# Side-chain swaps in a minibinder for a Desulfurella ASCH domain protein

Target, an ASCH domain-containing protein from Desulfurella: MIAKENLKTIICQKAQDLEVGQYLDIRSYKRNRSVLLVRLQDSYRLIENGFRKLDINLDFDGLKAILKIIERIEFPRSHTIRIYKMDNFDETKMNLKRKKL

Starting binder, 64 residues: NPPPESASEVIKQLTKYVEDYKEERRRELAAAGGASREDERELEAELAELDEYLNEIIAVLRRQ

Predicted complex (target, then binder):
């Protein structure tokens, strides 16, 4: 369980520990909103898929700054945030529709 | 995946992102009916703080 006032600090710490291709999966308690943070060679790709949508690349300084906005918009009343460290970002899982077979 | 956008493109996207959010919040308050002057002042203070965060990001991106 992660308190809201520590969310940005914890996300930044975990982001620095990512290897290229790893990502953070940051979700609301109900798991219905997500923010993915993918480590790239010299940057991060931030993919918001919740109340709002965003898909941008930022360096670490930009990431620190944008988390103030993302927290306000996506987690305004949340006391519990789920953070998972994941290997091998797979963009196809974000958009896959499983209608057949 | 897509290559990094230029700082100018990212600033444009984030500015639109924040402005769209602000417009939505103002629309929600107006739709509530009977919104007080206090409610409007509270919203505008919140949106002004969000503008400060956006300006901080813009400053970071422009240093690169």
């Amino acid at each position: 369980m992660i308190a809201k006032e520590n969310l940005k600090t914890i996300i930044c710490q975990k982001a620095q520990d990512l290897e290229v291709g790893q990502y953070l999966d940051i979700r609301s308690y109900k798991r219905n909103r997500s923010v993915l943070l993918v480590r790239l060679q010299d940057s991060y790709r931030l993919i918001e898929n919740g109340f709002r949508k965003l898909d941008i690349n930022l360096d670490f300084d930009g990431l620190k700054a944008i988390l103030k906005i993302i927290e306000r918009i996506e987690f305004p009343r949340s006391h519990t945030i789920r953070i998972y460290k994941m290997d091998n970002f797979d963009e196809t899982k974000m958009n896959l529709k499983r209608k057949k077979l | 995946n897509p290559p990094p956008e230029s700082a100018s493109e990212v600033i444009k996207q984030l500015t639109k992102y924040v402005e769209d959010y602000k417009e939505e919040r103002r629309r929600e308050l107006a739709a509530a009916g009977g919104a007080s002057r206090e409610d409007e002042r509270e919203l505008e203070a919140e949106l002004a703080e969000l503008d400060e965060y956006l300006n901080e990001i813009i400053a970071v991106l422009r240093r690169q």

The site lay along a target helix (D61 to E74) and a neighbouring strand (L54 to L58), where hydrophobic side chains sat among charged ones. The binder faced it with two helices and an N-terminal loop. All structures and outcomes here are computed predictions, plausible but untested by experiment.

Each design was compared with the incumbent, the best so far. Swaps always refer to binder residues.

## 1. E5L+Y21Q

Loop residue E5 grazed the target strand, and Y21 in helix 1 rested on target I73. In a word, the predicted result was worse, and far worse at that. L5 found no steady partner, Q21 still reached I73, and binder L50 lost target I69. Giving up the aromatic ring may have weakened packing, though either swap could be responsible.

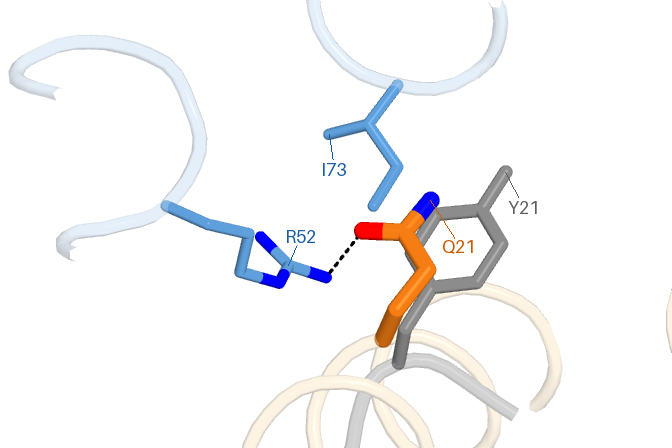
Y21Q near target R52 and I73, with the old side chain gray, the new one orange and target residues blue. Each close-up shows one of several predicted models, with close polar atoms joined by dashes; only those that persist from model to model count as bonds in the text.

## 2. P3G+I57Y

P3 had no steady contact, while I57 in helix 2 sat against target A65, I66 and I69. The incumbent remained the better predicted binder. G3 brushed target S43 and N57. Y57 met target G62 and A65 but left both isoleucines, and binder E56 lost its salt bridge. The ring probably fitted this spot poorly.

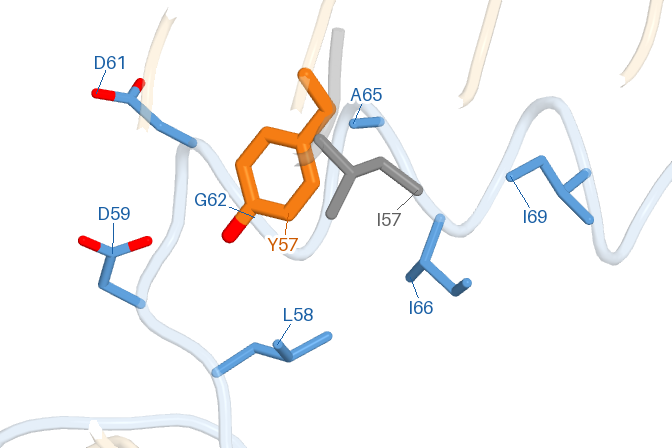
I57Y near target G62, A65, I66 and I69.

## 3. L14E+Y17E

In helix 1, L14 contacted target L54, I56 and I66. Y17 lay against target E48, R52, L54 and I73, hydrogen-bonding to E48. After these swaps, predicted affinity was far lower. No reliable binding pose emerged, likely because burying two carboxylates against a largely hydrophobic surface is costly.

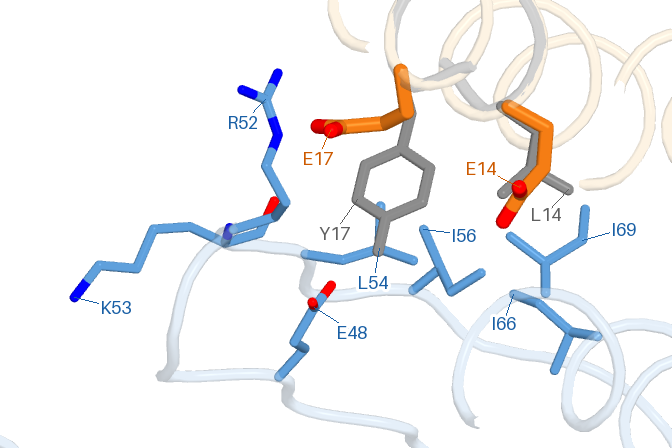
L14E+Y17E laid onto the earlier pose, near target E48, L54, I56 and I66.

## 4. Y17L+E46D

Y17 spanned target E48, R52, L54 and I73, while E46 in helix 2 only grazed target R72. I'd sum up the prediction as neutral. L17 kept R52 and I73, D46 made a backbone hydrogen bond with R72, and binder L54 reached target I69. Such gains may have offset the smaller footprint at 17.

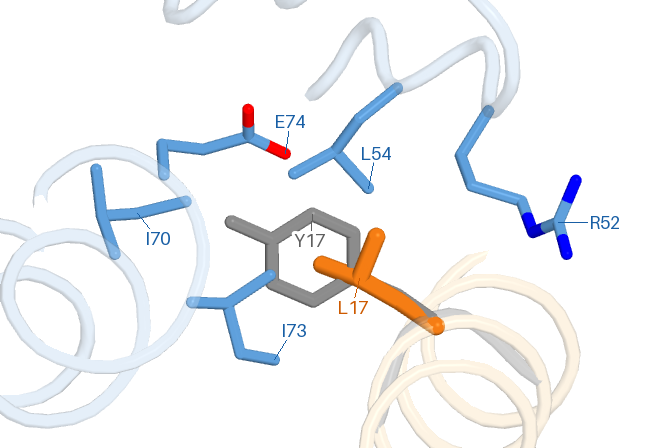
Y17L near target R52, L54 and I73, with the old binder laid onto the new pose.

## 5. Y53H+L61M

In helix 2, Y53 leaned on target K68 and I69, and L61 hardly reached target L58. This design roughly matched the incumbent in predicted binding. H53 kept both contacts and M61 settled against L58. Histidine's flat ring could apparently stand in for tyrosine's.

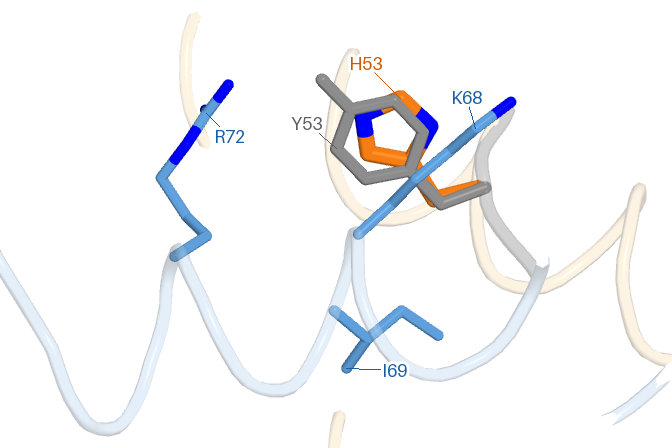
Y53H near target K68, I69 and R72.

## 6. L14F+D20E

L14 nestled among target L54, I56 and I66, while D20 in helix 1 skimmed target R52. Predicted affinity fell sharply. E20 gained a salt bridge to R52, and F14 traded I56 for target I69 and I70, while binder L50 lost I69. I suspect the bulkier ring disturbed the packing of both helices.

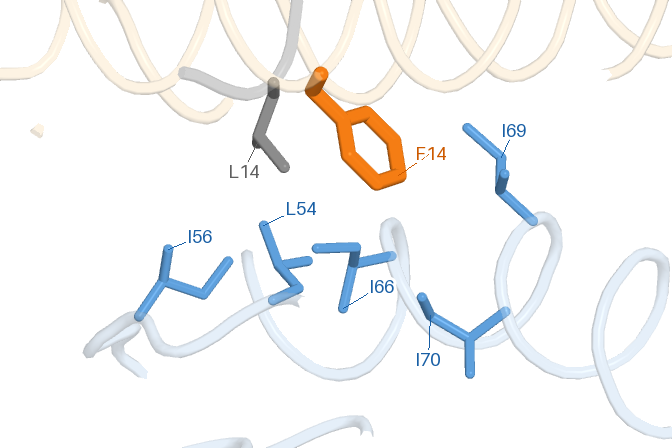
L14F near target L54, I56, I66, I69 and I70.

## 7. E5D+E49L

E5 lightly touched the target strand, and E49 in helix 2 formed a salt bridge with target R72. Neutral was the word for this prediction. D5 hydrogen-bonded to the backbone of target N57 and paired with target R98, while L49 scarcely reached R72. Either the old bridge mattered little or the loop's gains covered its loss.

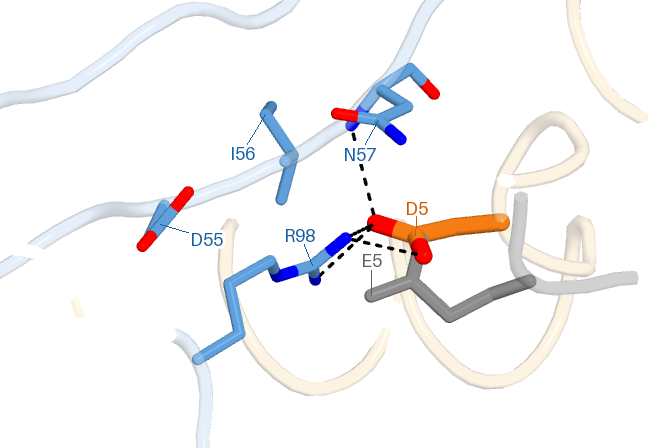
E5D near target D55, I56, N57 and R98.

## 8. E5M+V18Y

E5 sat at the fringe of the target strand, and V18 in helix 1 just reached target I69. The incumbent was predicted to bind far better. M5 only brushed target D55, and Y18 had no steady partner. The contacts don't explain so large a drop, though tyrosine might have crowded the binder's own helices.

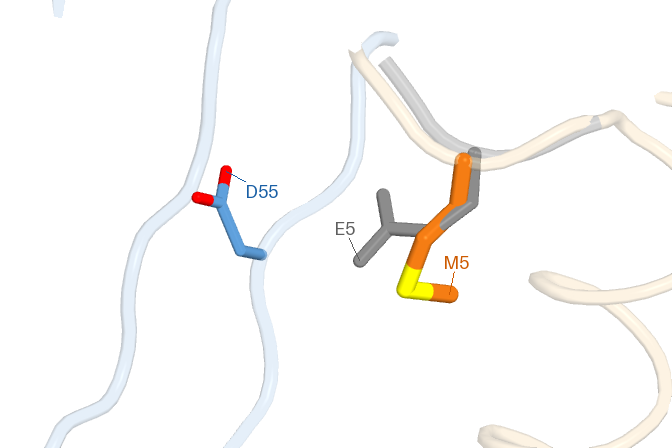
E5M near target D55, with the old binder laid onto the new pose.

## 9. P3Y+V60I

Loop residue P3 had no regular partner, and V60 in helix 2 rested on target D61. Predicted affinity rose, and this design became the incumbent. Y3 lay against target K100, and I60 kept D61. Both larger side chains could have buried more surface, so neither gets sole credit.

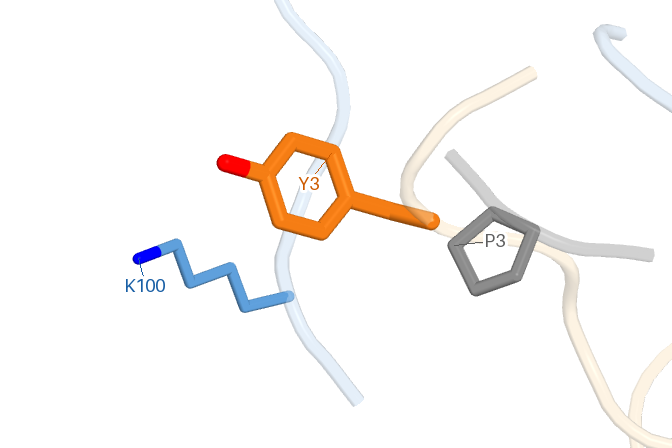
P3Y near target K100.

## 10. Y3F+Y53R

Y3 contacted target K100, and Y53 covered target K68 and I69. My verdict on the prediction: much worse. F3 lost steady contact, R53 kept both neighbours, and binder E46 lost a backbone hydrogen bond with target R72. Arginine between target K68 and R72 probably met repulsion, and the missing hydroxyl at 3 may also have mattered.

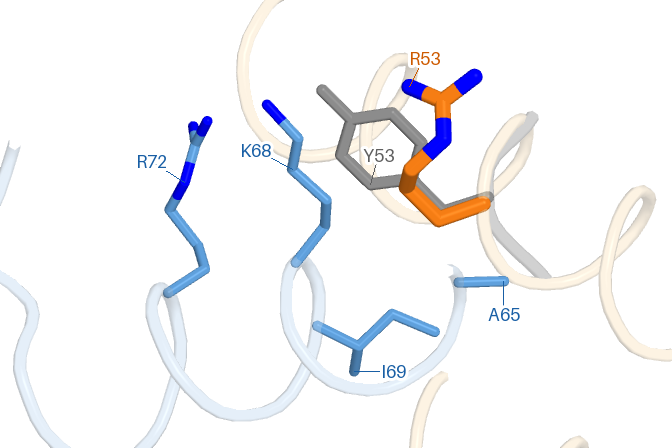
Y53R near target A65, K68, I69 and R72.

## 11. Y17R+I60R

Y17 bonded to target E48 and covered R52, L54, I69 and I73, while I60 touched target D61. The incumbent stayed ahead in predicted binding. R17 formed salt bridges with target E48 and E74, and R60 with target D59. Hydrophobic contacts disappeared at binder positions 14, 17 and 18, and the new charge pairs apparently couldn't compensate.

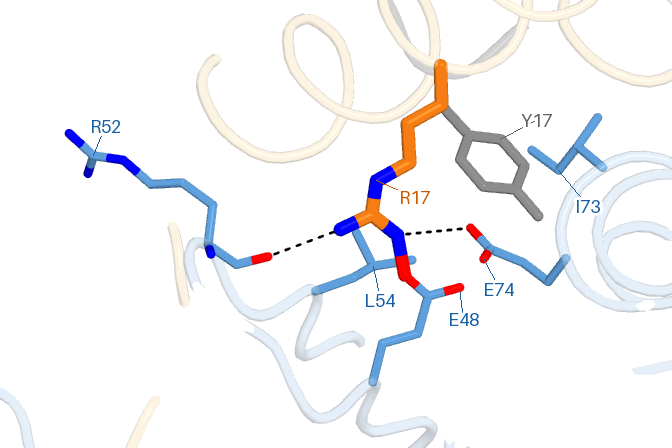
Y17R near target E48, L54, I73 and E74, with the old binder laid onto the new pose.

## 12. E46P+E56L

In helix 2, E46 had a backbone hydrogen bond with target R72, and E56 touched target A65 and paired with K68. Predicted affinity went down. P46 merely grazed R72, and L56 made no steady contact. Besides these losses, proline, which lacks an amide hydrogen, may have distorted the helix.

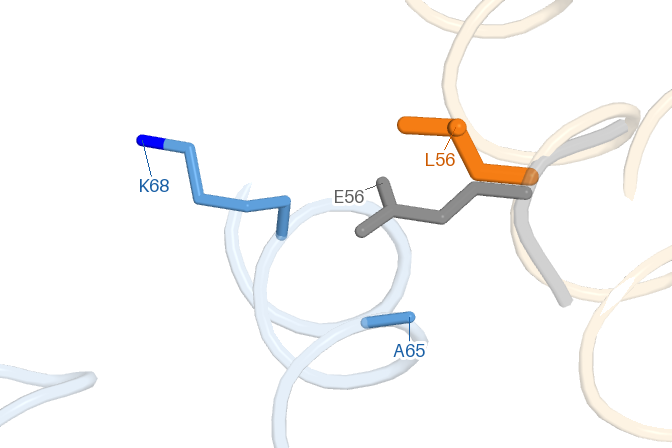
E56L near target A65 and K68.

## 13. L50Q+Y53R

L50 in helix 2 lay against target I69 and R72, and Y53 against target K68 and I69. Far worse was the predicted verdict. Q50 lost I69, while R53 kept its neighbours. Target R72 switched its salt bridge from binder E49 to E46. Less hydrophobic cover and extra positive charge were both plausible causes.

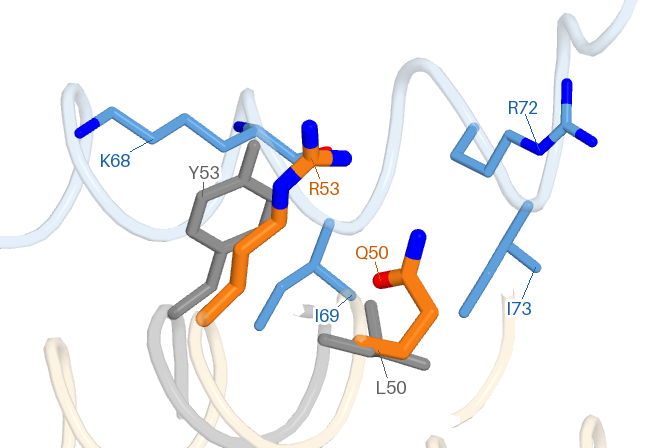
L50Q+Y53R near target K68, I69, R72 and I73.

## 14. E5Q+E46D

E5 skimmed target D55 and R98, and E46 had its backbone hydrogen bond with target R72. The incumbent was outperformed in predicted binding, and this design replaced it. D46 kept that bond, while Q5 hydrogen-bonded to the backbone of target D55 and N57 and touched I56. An amide can both donate and accept hydrogen bonds, which likely suited the strand edge, although neither swap was tested alone.

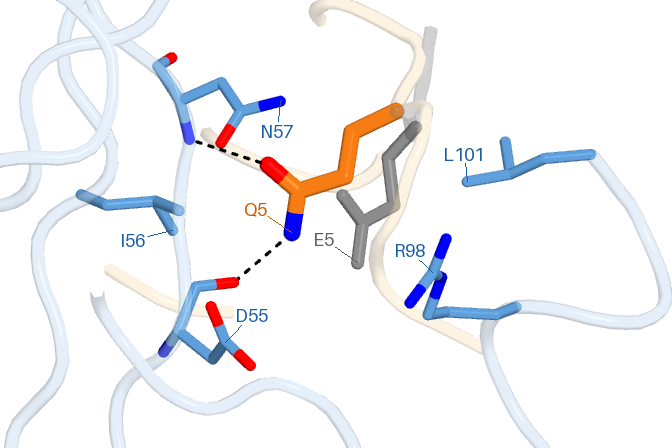
E5Q near target D55, I56 and N57.

## 15. L47F+Y53D

L47 in helix 2 had no steady target contact, while Y53 sat on target K68 and I69. Predicted affinity was lower afterwards. F47 found no partner either. D53 kept both neighbours but formed no salt bridge, and binder D46 lost its bond with target R72. An opposite charge seemed a poor substitute for a ring over I69.

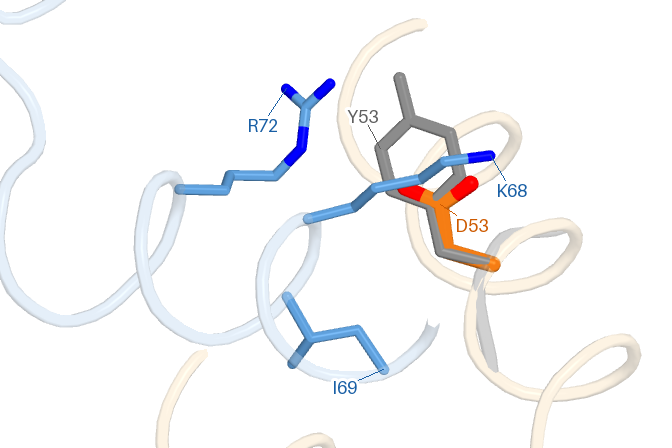
Y53D near target K68, I69 and R72.

## 16. D46Y+E56D

D46 had the backbone hydrogen bond with target R72, and E56 paired with target K68. I'd call the predicted change neutral. Y46 kept the bond and added packing against R72, as a backbone interaction can survive a side-chain change. The shorter D56 lost K68, so that bridge was either dispensable or compensated for.

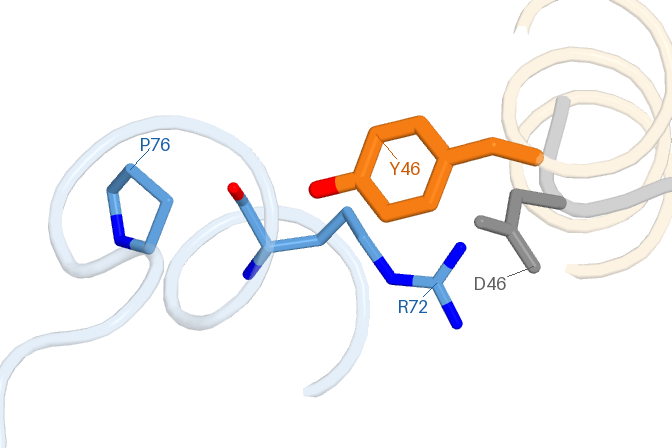
D46Y near target R72 and P76.

## 17. L14Q+E49R

L14 contacted target L54, I56 and I66, and E49 paired with target R72. The incumbent kept a wide lead in predicted binding. The pose shifted: Q14 retained only I66 and bonded to target R52, R49 faced the like-charged R72, and binder Q5 and Q13 lost hydrogen bonds to the strand. Lost hydrophobic packing and repulsion probably both contributed.

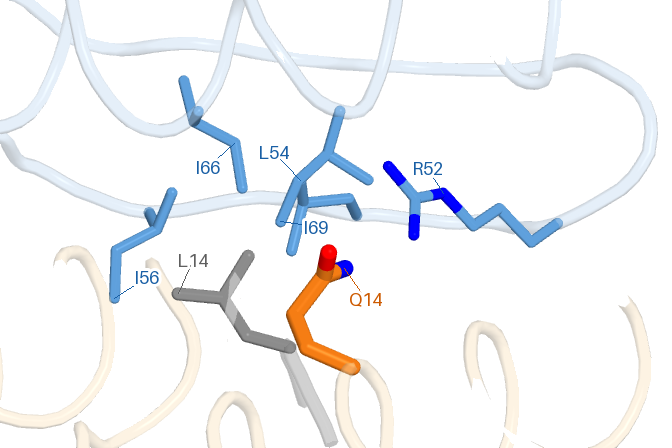
L14Q near target R52, L54, I56 and I66.

## 18. Q13W+Q64N

Q13 in helix 1 hydrogen-bonded to the backbone of target D55 and touched I56, while terminal Q64 grazed target D59. Predicted affinity declined. N64 changed little, and W13 spread across target K53 to I56 without the hydrogen bond. Broader contact apparently didn't make up for leaving a backbone group unpaired.

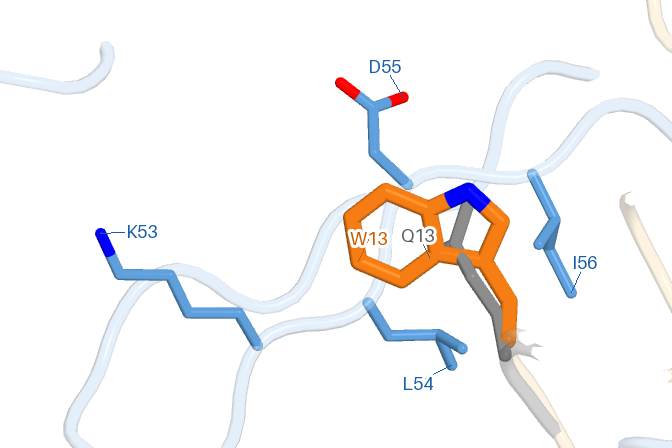
Q13W near target K53, L54, D55 and I56.

## 19. L14D+I57A

L14 sat among target L54, I56 and I66, and I57 against target A65 and I66. The prediction, in short, was far worse. No dependable pose was found. Charging one side chain and trimming the other likely undid the hydrophobic centre of the interface.

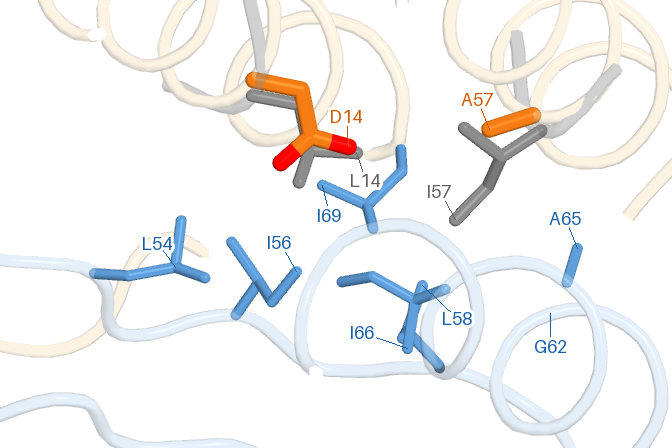
L14D+I57A laid onto the earlier pose, near target L54, I56, A65 and I66.

## The resulting binder

Design 14 was best overall, carrying P3Y+E5Q+E46D+V60I. It was predicted to bind far better than the start, with a confidently modelled interface in which Y3 now lay against target L40 and R45.

Final sequence: NPYPQSASEVIKQLTKYVEDYKEERRRELAAAGGASREDERELEADLAELDEYLNEIIAILRRQ

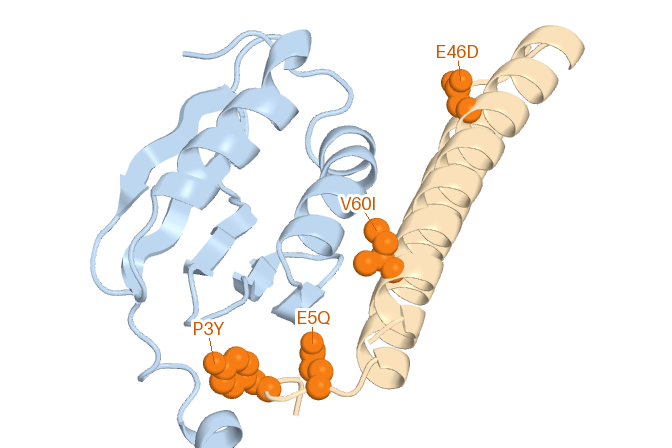
The final complex, with the target pale blue, the binder pale orange and side chains that differ from the start as orange spheres.

## What this target wants

The predictions favored hydrophobic cover over target L54, I56, I66, I69 and I73, supplied mainly by binder L14, Y17, Y21, L50 and I57. Leucine looked especially well suited to 14, since every design with a charged, polar or aromatic replacement fared far worse. Position 17 suited tyrosine or leucine, 57 isoleucine, and 53 a ring, either tyrosine or histidine.

Around that centre, the models favored glutamines at 5 and 13 bonding to the target strand's backbone, and tyrosine at 3 together with isoleucine at 60. Position 46 accepted glutamate, aspartate or tyrosine. The salt bridges from 49 and 56 could each be lost in otherwise suitable designs.

The predictions argued against charge in the hydrophobic centre, arginine near target K68 and R72, proline at 46, and bulky rings at 13, 14, 18 or 57. Because swaps always came in pairs, these position-by-position preferences remain inferences.